User: How does a binder meet a surface where oily side chains, which favor burial, lie among charged and polar groups that need water or a partner? My target is a bacterial cupin domain-containing protein, and my binder is a 92-residue helical miniprotein.

Target: MSNLQFHIEPGAWQMIKNDSFSYLMGYDFQMLGWDRQAQTIDFALRFDDKGGHCQRHRHLASTTVLVMEGEQHLTEIHSSGKTTSKKRIKGEYARSDGADQNPHMERGGPDGGVVFYSCYAPDGRLFELIDDDGTIIREVTFEDMIEAWEHYQEEVRA

Starting binder: SSLAANVSNRQVALELVSGVFPGAAGLEEFVSAALPKMSPSTKRYAARALARERERTKRRLDAADDDDRRERYRELIRAYRREREKLLRALR

Folding the sequences together gives this model.
């Protein structure tokens, strides 16, 4: 049985912010749905216009990205230490096949951004989080995200 | 930091699972700021999540052959254990 939300609810955004990073880290998160049999999970991020980033990460799952509002600005960090930048505008589609070679970080453009993500994770792994020195500090799984969202929903009802 | 002013029980669960913490110091700061505001249910969830991350990190430590990476994982394992114990004590 799938849990699907067919639109982004304005009141369902959950802020994620942490001042302990060496860069401005912050965005809003919203779960849209998942299907355990299909091994898919969909969610959205909202970035403000202040340059808050998601945490540095590398995709492990096949990930489809669609920019719904504003812009997605992405910084890819190469093993040489060099960075490259990409901008994706409203309506733009992009896909990672998983097993990204280089980690990256994302933020919104000058007017922020809302970005849709759809992940296919047959082994249950979504992405790995990477600290400033390149150490993999965590792998986030399909079940980890579902469990966190279900706990969030229980707290809202209470 | 502004963490304490803006943290809700819902956000604690999402941040712990999403792994937004940059390392041991960030985790300690976050838990210290959030702990007074957590419900018992959120404390129990957070304690389970930290135990799970500790076990995953132990496996990474066992597989690592780089001295700096091994020390980083030991630091994380200690932080996960310490912060979980804070949560459990607060439940009593």
């Amino acid at each position: 049985m799938s849990n699907l939300q067919f639109h982004i609810e304005p009141g369902a955004w959950q802020m994620i912010k942490n001042d302990s990073f060496s860069y401005l880290m912050g965005y809003d998160f919203q779960m849209l749905g998942w299907d355990r049999q299909a091994q898919t999970i969909d969610f959205a991020l909202r970035f403000d216009d202040k340059g808050g980033h998601c945490q540095r990460h590398r995709h492990l799952a096949s990930t489809t990205v669609l920019v719904m509002e504003g812009e997605q600005h992405l910084t890819e960090i190469h093993s040489s230490g060099k960075t490259t930048s990409k901008k994706r505008i409203k309506g733009e589609y992009a896909r990672s096949d998983g097993a990204d070679q280089n980690p990256h970080m994302e933020r919104g453009g000058p007017d922020g951004g809302v970005v849709f993500y759809s992940c296919y994770a047959p082994d249950g792994r979504l992405f790995e989080l990477i600290d400033d020195d390149g150490t993999i500090i965590r792998e986030v799984t399909f079940e980890d995200m579902i469990e966190a969202w279900e706990h969030y929903q229980e707290e809202v009802r209470a | 930091s502004s963490l304490a002013a803006n943290v809700s029980n819902r956000q604690v669960a999402l941040e712990l699972v999403s792994g937004v913490f940059p390392g041991a110091a960030g985790l300690e700061e976050f838990v210290s700021a959030a702990l007074p505001k957590m419900s018992p249910s959120t404390k129990r969830y957070a304690a389970r999540a930290l135990a799970r991350e500790r076990e995953r990190t132990k496996r990474r430590l066992d597989a690592a052959d780089d001295d700096d990476r091994r020390e980083r994982y030991r630091e994380l394992i200690r932080a996960y254990r310490r912060e979980r114990e804070k949560l459990l004590r607060a439940l009593r």

Advisor: It has to match both shape and chemistry. All structures and binding effects here come from computation, not experiment.

User: What happens on changing the binder's serine 18 to leucine and leucine 76 to isoleucine?

Advisor: This design is predicted to bind more tightly and becomes the parent. In helix 2, Ser18 only grazes the target, whereas Leu18 nestles against target Ile16, Phe29 and Met145. Position 76 in helix 5 keeps touching target Ile137, so hydrophobic burial at 18 seems the likelier cause.

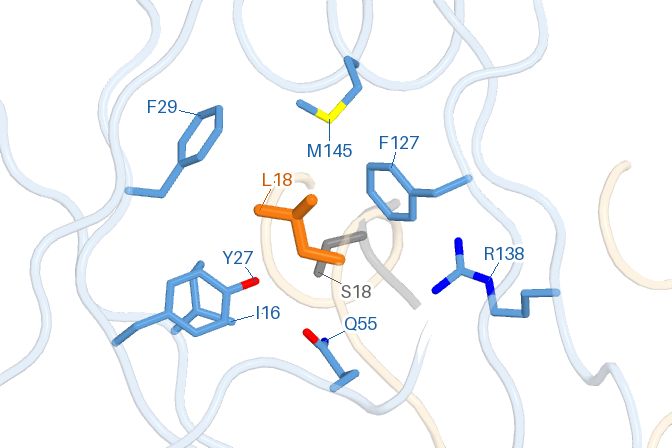
Serine 18 to leucine near target Ile16, Phe29 and Met145, with the old side chain gray, the new orange and the target blue. In every panel, a dashed line is a polar contact in that particular model; a bond that most other predictions lack is treated as absent in the text.

User: And threonine 42 to leucine with arginine 72 to glutamate?

Advisor: The pair is predicted to bind far more weakly. Leu42 in helix 4 cannot make threonine's hydrogen bonds to target His151 and Glu155. In helix 5, Glu72 replaces a salt bridge to target Asp131 with probable repulsion from Asp131 and Asp133.

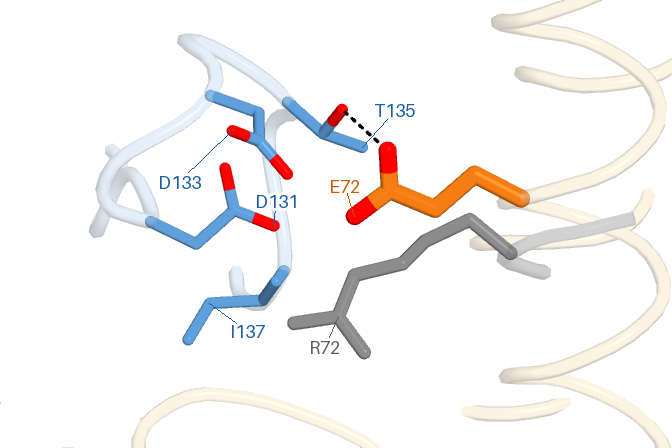
Arginine 72 to glutamate near target Asp131, Asp133 and Thr135.

User: What about leucine 18 to serine with valine 20 to proline?

Advisor: It is predicted to bind more weakly. Ser18 gives up leucine's hydrophobic contacts, while loop residue 20 moves from target Gln55, Leu129 and Ile137 to target Asn18, Phe21 and Met25.

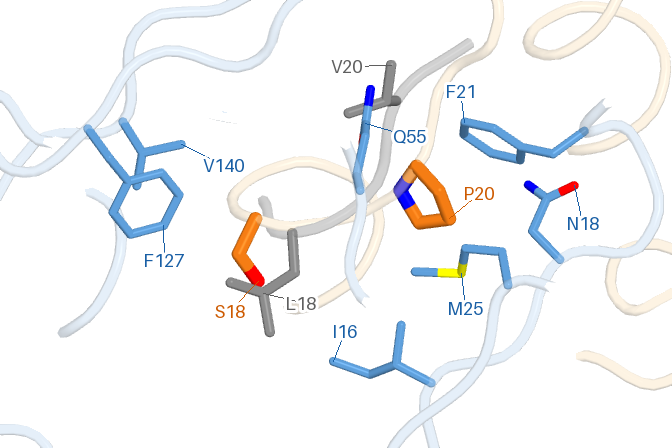
Valine 20 to proline and leucine 18 to serine near target Ile16, Asn18, Phe21 and Met25.

User: Serine 41 to alanine and tyrosine 45 to histidine?

Advisor: With these helix 4 changes, the binder is predicted to bind more weakly. Position 41 makes little contact either way. His45 retains target Glu147 and His151 but loses Ala148, suggesting that the smaller ring covers this helix less well.

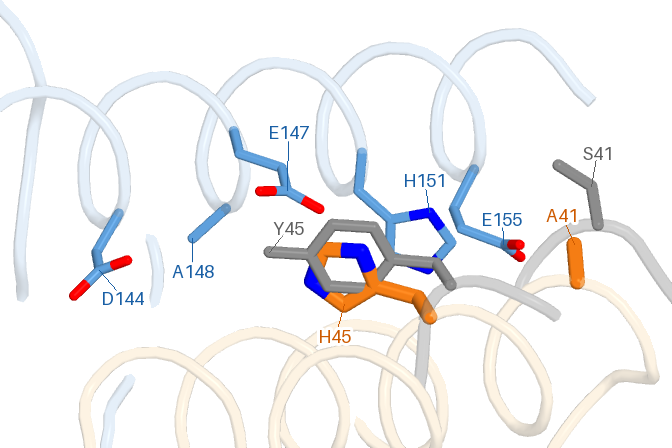
Tyrosine 45 to histidine and serine 41 to alanine near target Glu147, Ala148 and His151.

User: How does leucine 18 to lysine fare with proline 22 to leucine?

Advisor: This one is predicted to bind more weakly, and its pose shifts. Lys18 finds no lasting partner, plausibly because charge suits leucine's oily site poorly. Loop residue 22 leaves target Ser20 and Phe21 for target Asn18 and Gln55.

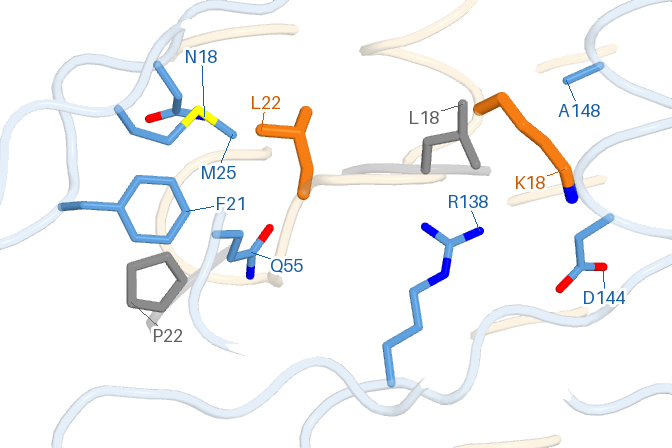
Leucine 18 to lysine and proline 22 to leucine near target Asn18 and Gln55, with the old binder overlaid on the new pose.

User: Phenylalanine 21 to leucine and threonine 42 to tyrosine?

Advisor: The design is predicted to bind more weakly than the parent. Binder loop residue 21 switches from target Asn18 to Arg138. Tyr42 rests against target His151 and Glu155 without threonine's hydrogen bonds, which may be a poor trade.

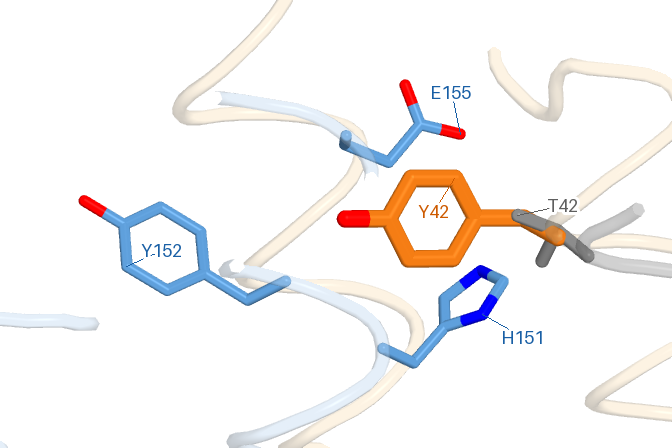
Threonine 42 to tyrosine near target His151, Tyr152 and Glu155.

User: What of leucine 18 to glutamate with glutamate 53 to aspartate?

Advisor: That combination is predicted to bind more weakly. Glu18 hydrogen-bonds to target Tyr27 but loses Phe29 and Met145. Asp53 in helix 4 preserves the salt bridge to target Arg138, so suspicion falls mainly on position 18.

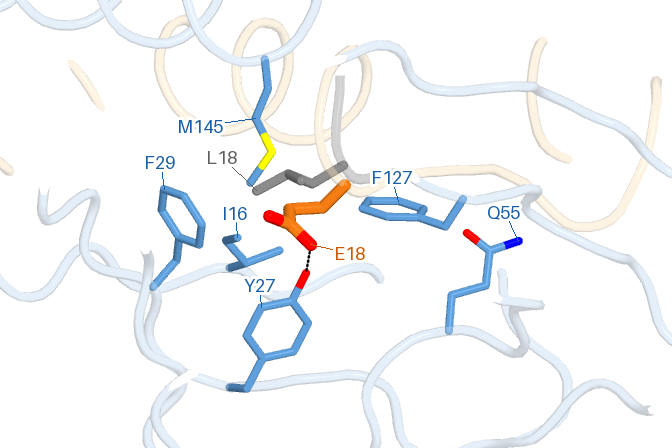
Leucine 18 to glutamate near target Ile16, Tyr27, Phe29 and Met145.

User: Leucine 18 to serine and arginine 60 to leucine?

Advisor: Again the binder is predicted to bind more weakly. Ser18 sheds the hydrophobic contacts, while Leu60 in helix 4 loses arginine's hydrogen bond to the backbone of target Ile137 and scarcely reaches Arg138.

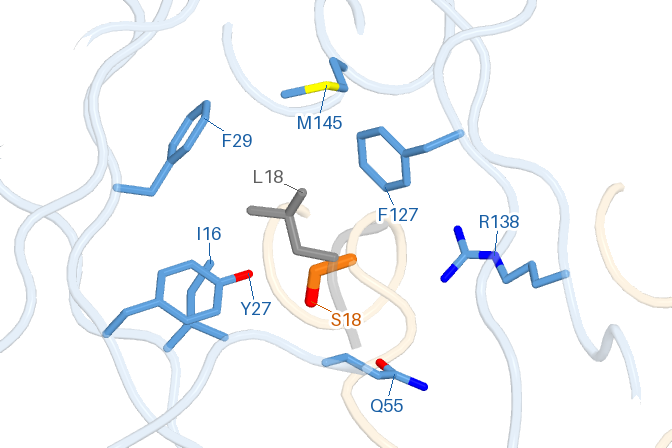
Leucine 18 to serine near target Ile16, Phe29 and Met145.

User: And serine 1 to tyrosine with arginine 69 to lysine?

Advisor: The result is predicted to bind more tightly, and both changes enter the parent. Tyr1 lies against target Met15 and Lys17, where serine has no stable contact. Lys69 in helix 5 largely withdraws from target Thr135. The added packing may help, but neither change is tested alone.

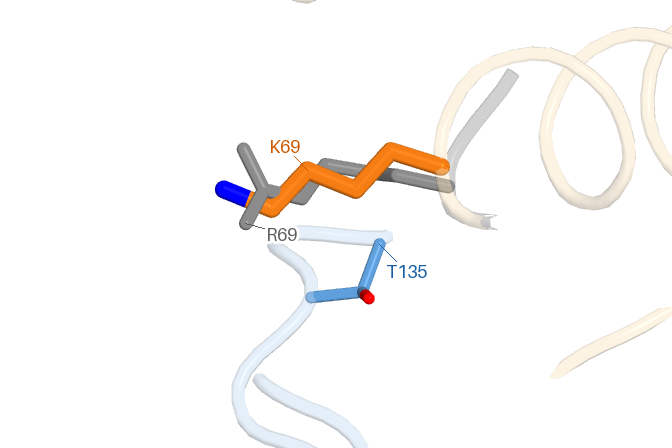
Arginine 69 to lysine near target Thr135.

User: Proline 22 to leucine and arginine 60 to glutamate?

Advisor: This design is predicted to bind much more weakly. Leu22 keeps target Ile137 and adds target Phe21, but Glu60 loses contact with target Arg138, despite their opposite charges. Hydrogen bonds from binder Glu15 and Gly19 also disappear.

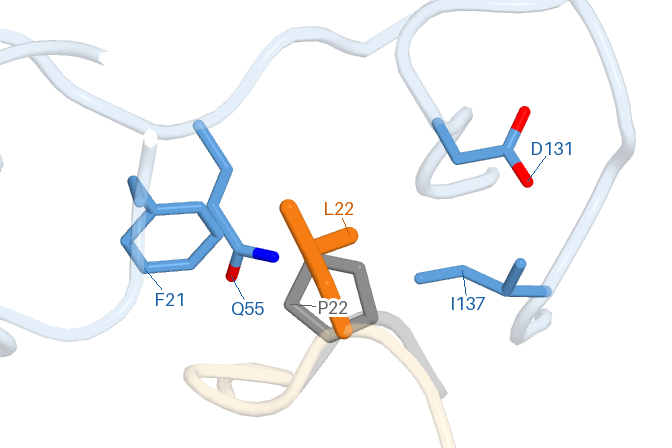
Proline 22 to leucine near target Phe21 and Ile137.

User: What about serine 2 to histidine with valine 17 to phenylalanine?

Advisor: It is predicted to bind far more weakly. Position 2 in helix 1 has little contact to lose. Phe17 in helix 2 gains target Met145 but loses Val140 and its own backbone hydrogen bond to target Arg138, perhaps because the ring is too bulky.

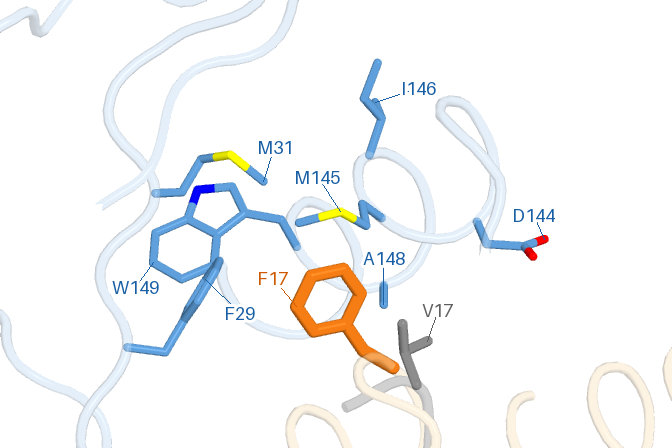
Valine 17 to phenylalanine near target Asp144, Met145 and Ala148.

User: Tyrosine 1 to serine and glutamate 15 to tyrosine?

Advisor: The pair is predicted to bind more tightly and is carried forward. Like glutamate, Tyr15 in helix 2 touches target Ile16 and hydrogen-bonds to the Lys17 backbone, but it also bonds to the Met15 backbone. Ser1 surrenders target Met15 and Lys17, which binder Asn6 and Ser2 take up, possibly compensating.

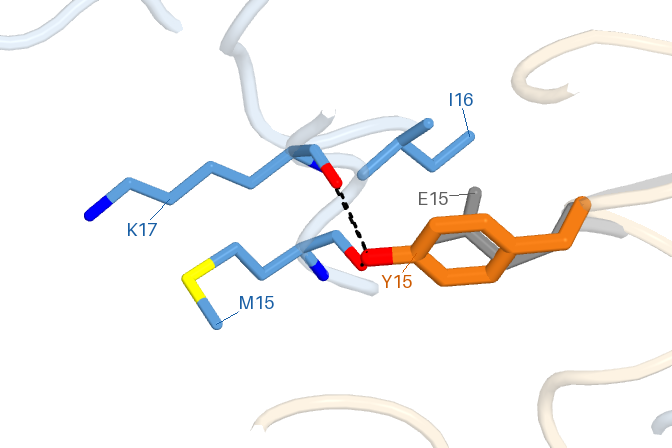
Glutamate 15 to tyrosine near target Met15, Ile16 and Lys17.

User: How about serine 2 to aspartate with asparagine 6 to glutamine?

Advisor: Predicted binding is about the same, so the parent stays. Asp2 makes a backbone hydrogen bond to target Asp19 but brings like charges together. Gln6, also in helix 1, keeps target Met15.

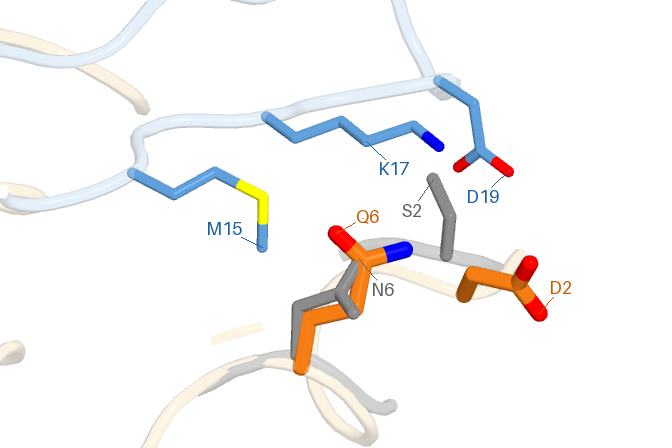
Serine 2 to aspartate and asparagine 6 to glutamine near target Met15, Lys17 and Asp19.

User: Arginine 52 to valine and isoleucine 76 to leucine?

Advisor: The design is predicted to bind about as tightly, and neither change is kept. Val52 in helix 4 loses salt bridges to target Asp144 and Glu147, while Leu76 meets target Ile137 more fully. Either those bridges matter little or the effects cancel.

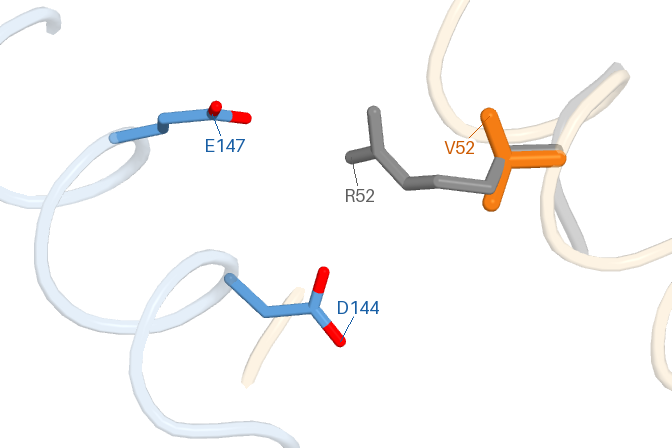
Arginine 52 to valine near target Asp144 and Glu147.

User: And leucine 14 to lysine with leucine 16 to valine?

Advisor: With these helix 2 changes, it is predicted to bind much more weakly. Leu14 sits among target Gln14, Phe29, Ala148, Trp149 and Tyr152, and Lys14 holds none of them, probably because burying charge is costly. Val16 retains its backbone hydrogen bond to target Arg138.

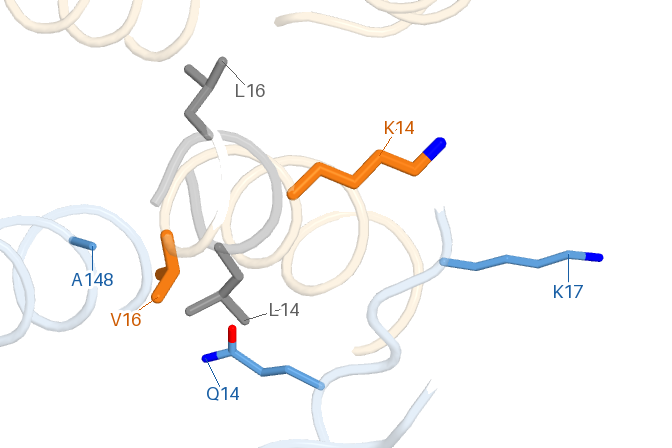
Leucine 14 to lysine and leucine 16 to valine near target Gln14, Lys17 and Ala148, with the old binder overlaid on the new pose.

User: Alanine 13 to asparagine and tyrosine 73 to alanine?

Advisor: This binder is predicted to bind far more weakly. Asn13 in helix 2 stays against target Ala148 and hydrogen-bonds to His151. Ala73 in helix 5 loses both target Thr135 and a hydrogen bond to the Ile136 backbone, which looks the likelier cost.

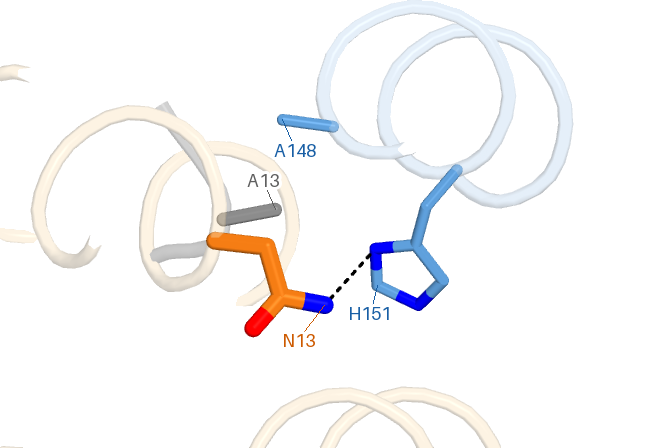
Alanine 13 to asparagine near target Ala148 and His151.

User: What of tyrosine 15 to alanine with phenylalanine 21 to tyrosine?

Advisor: Predicted binding is essentially unchanged, and the parent stands. Ala15 loses the hydrogen bonds to target Met15 and Lys17. Tyr21 keeps target Phe21 and Ile137 but drops Gln55 and Leu129. The contacts don't readily explain this tolerance.

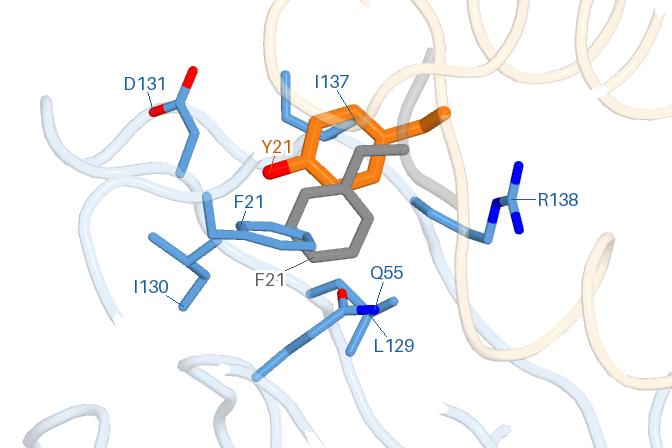
Binder phenylalanine 21 to tyrosine near target Phe21, Gln55, Leu129 and Ile137.

User: Which design is best overall?

Advisor: The one carrying glutamate 15 to tyrosine, serine 18 to leucine, arginine 69 to lysine and leucine 76 to isoleucine. It is predicted to bind far more tightly than the start, with a confidently modelled interface.

Final binder: SSLAANVSNRQVALYLVLGVFPGAAGLEEFVSAALPKMSPSTKRYAARALARERERTKRRLDAADDDDKRERYREIIRAYRREREKLLRALR

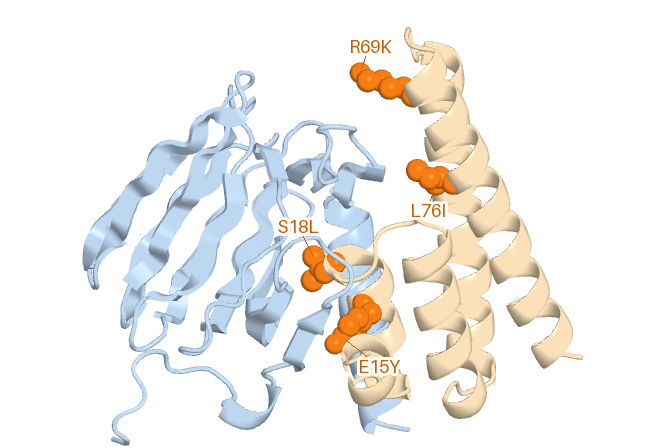
The final complex, with the target pale blue, the binder pale orange and side chains that differ from the start as orange spheres.

User: So what does this target want?

Advisor: Because changes come in pairs, each position's role is an inference. The predictions favor a hydrophobic face on binder helix 2: Leu14 against target Phe29 and Trp149, compact Val17 beside target Ala148, and Leu18 against target Phe29 and Met145.

Around it, they favor hydrogen-bonding Thr42 and the broad ring of Tyr45 near target His151, Arg60 and Tyr73 reaching the backbone at target Ile137 and Ile136, and positive Arg72 facing target Asp131 and Asp133. Binder positions 6, 15, 52 and 76 appear more forgiving.

In the binder, they argue against lysine at 14, small polar or charged residues at 18, bulk at 17 or 42, smaller side chains at 45 or 73, and negative charge at 60 or 72.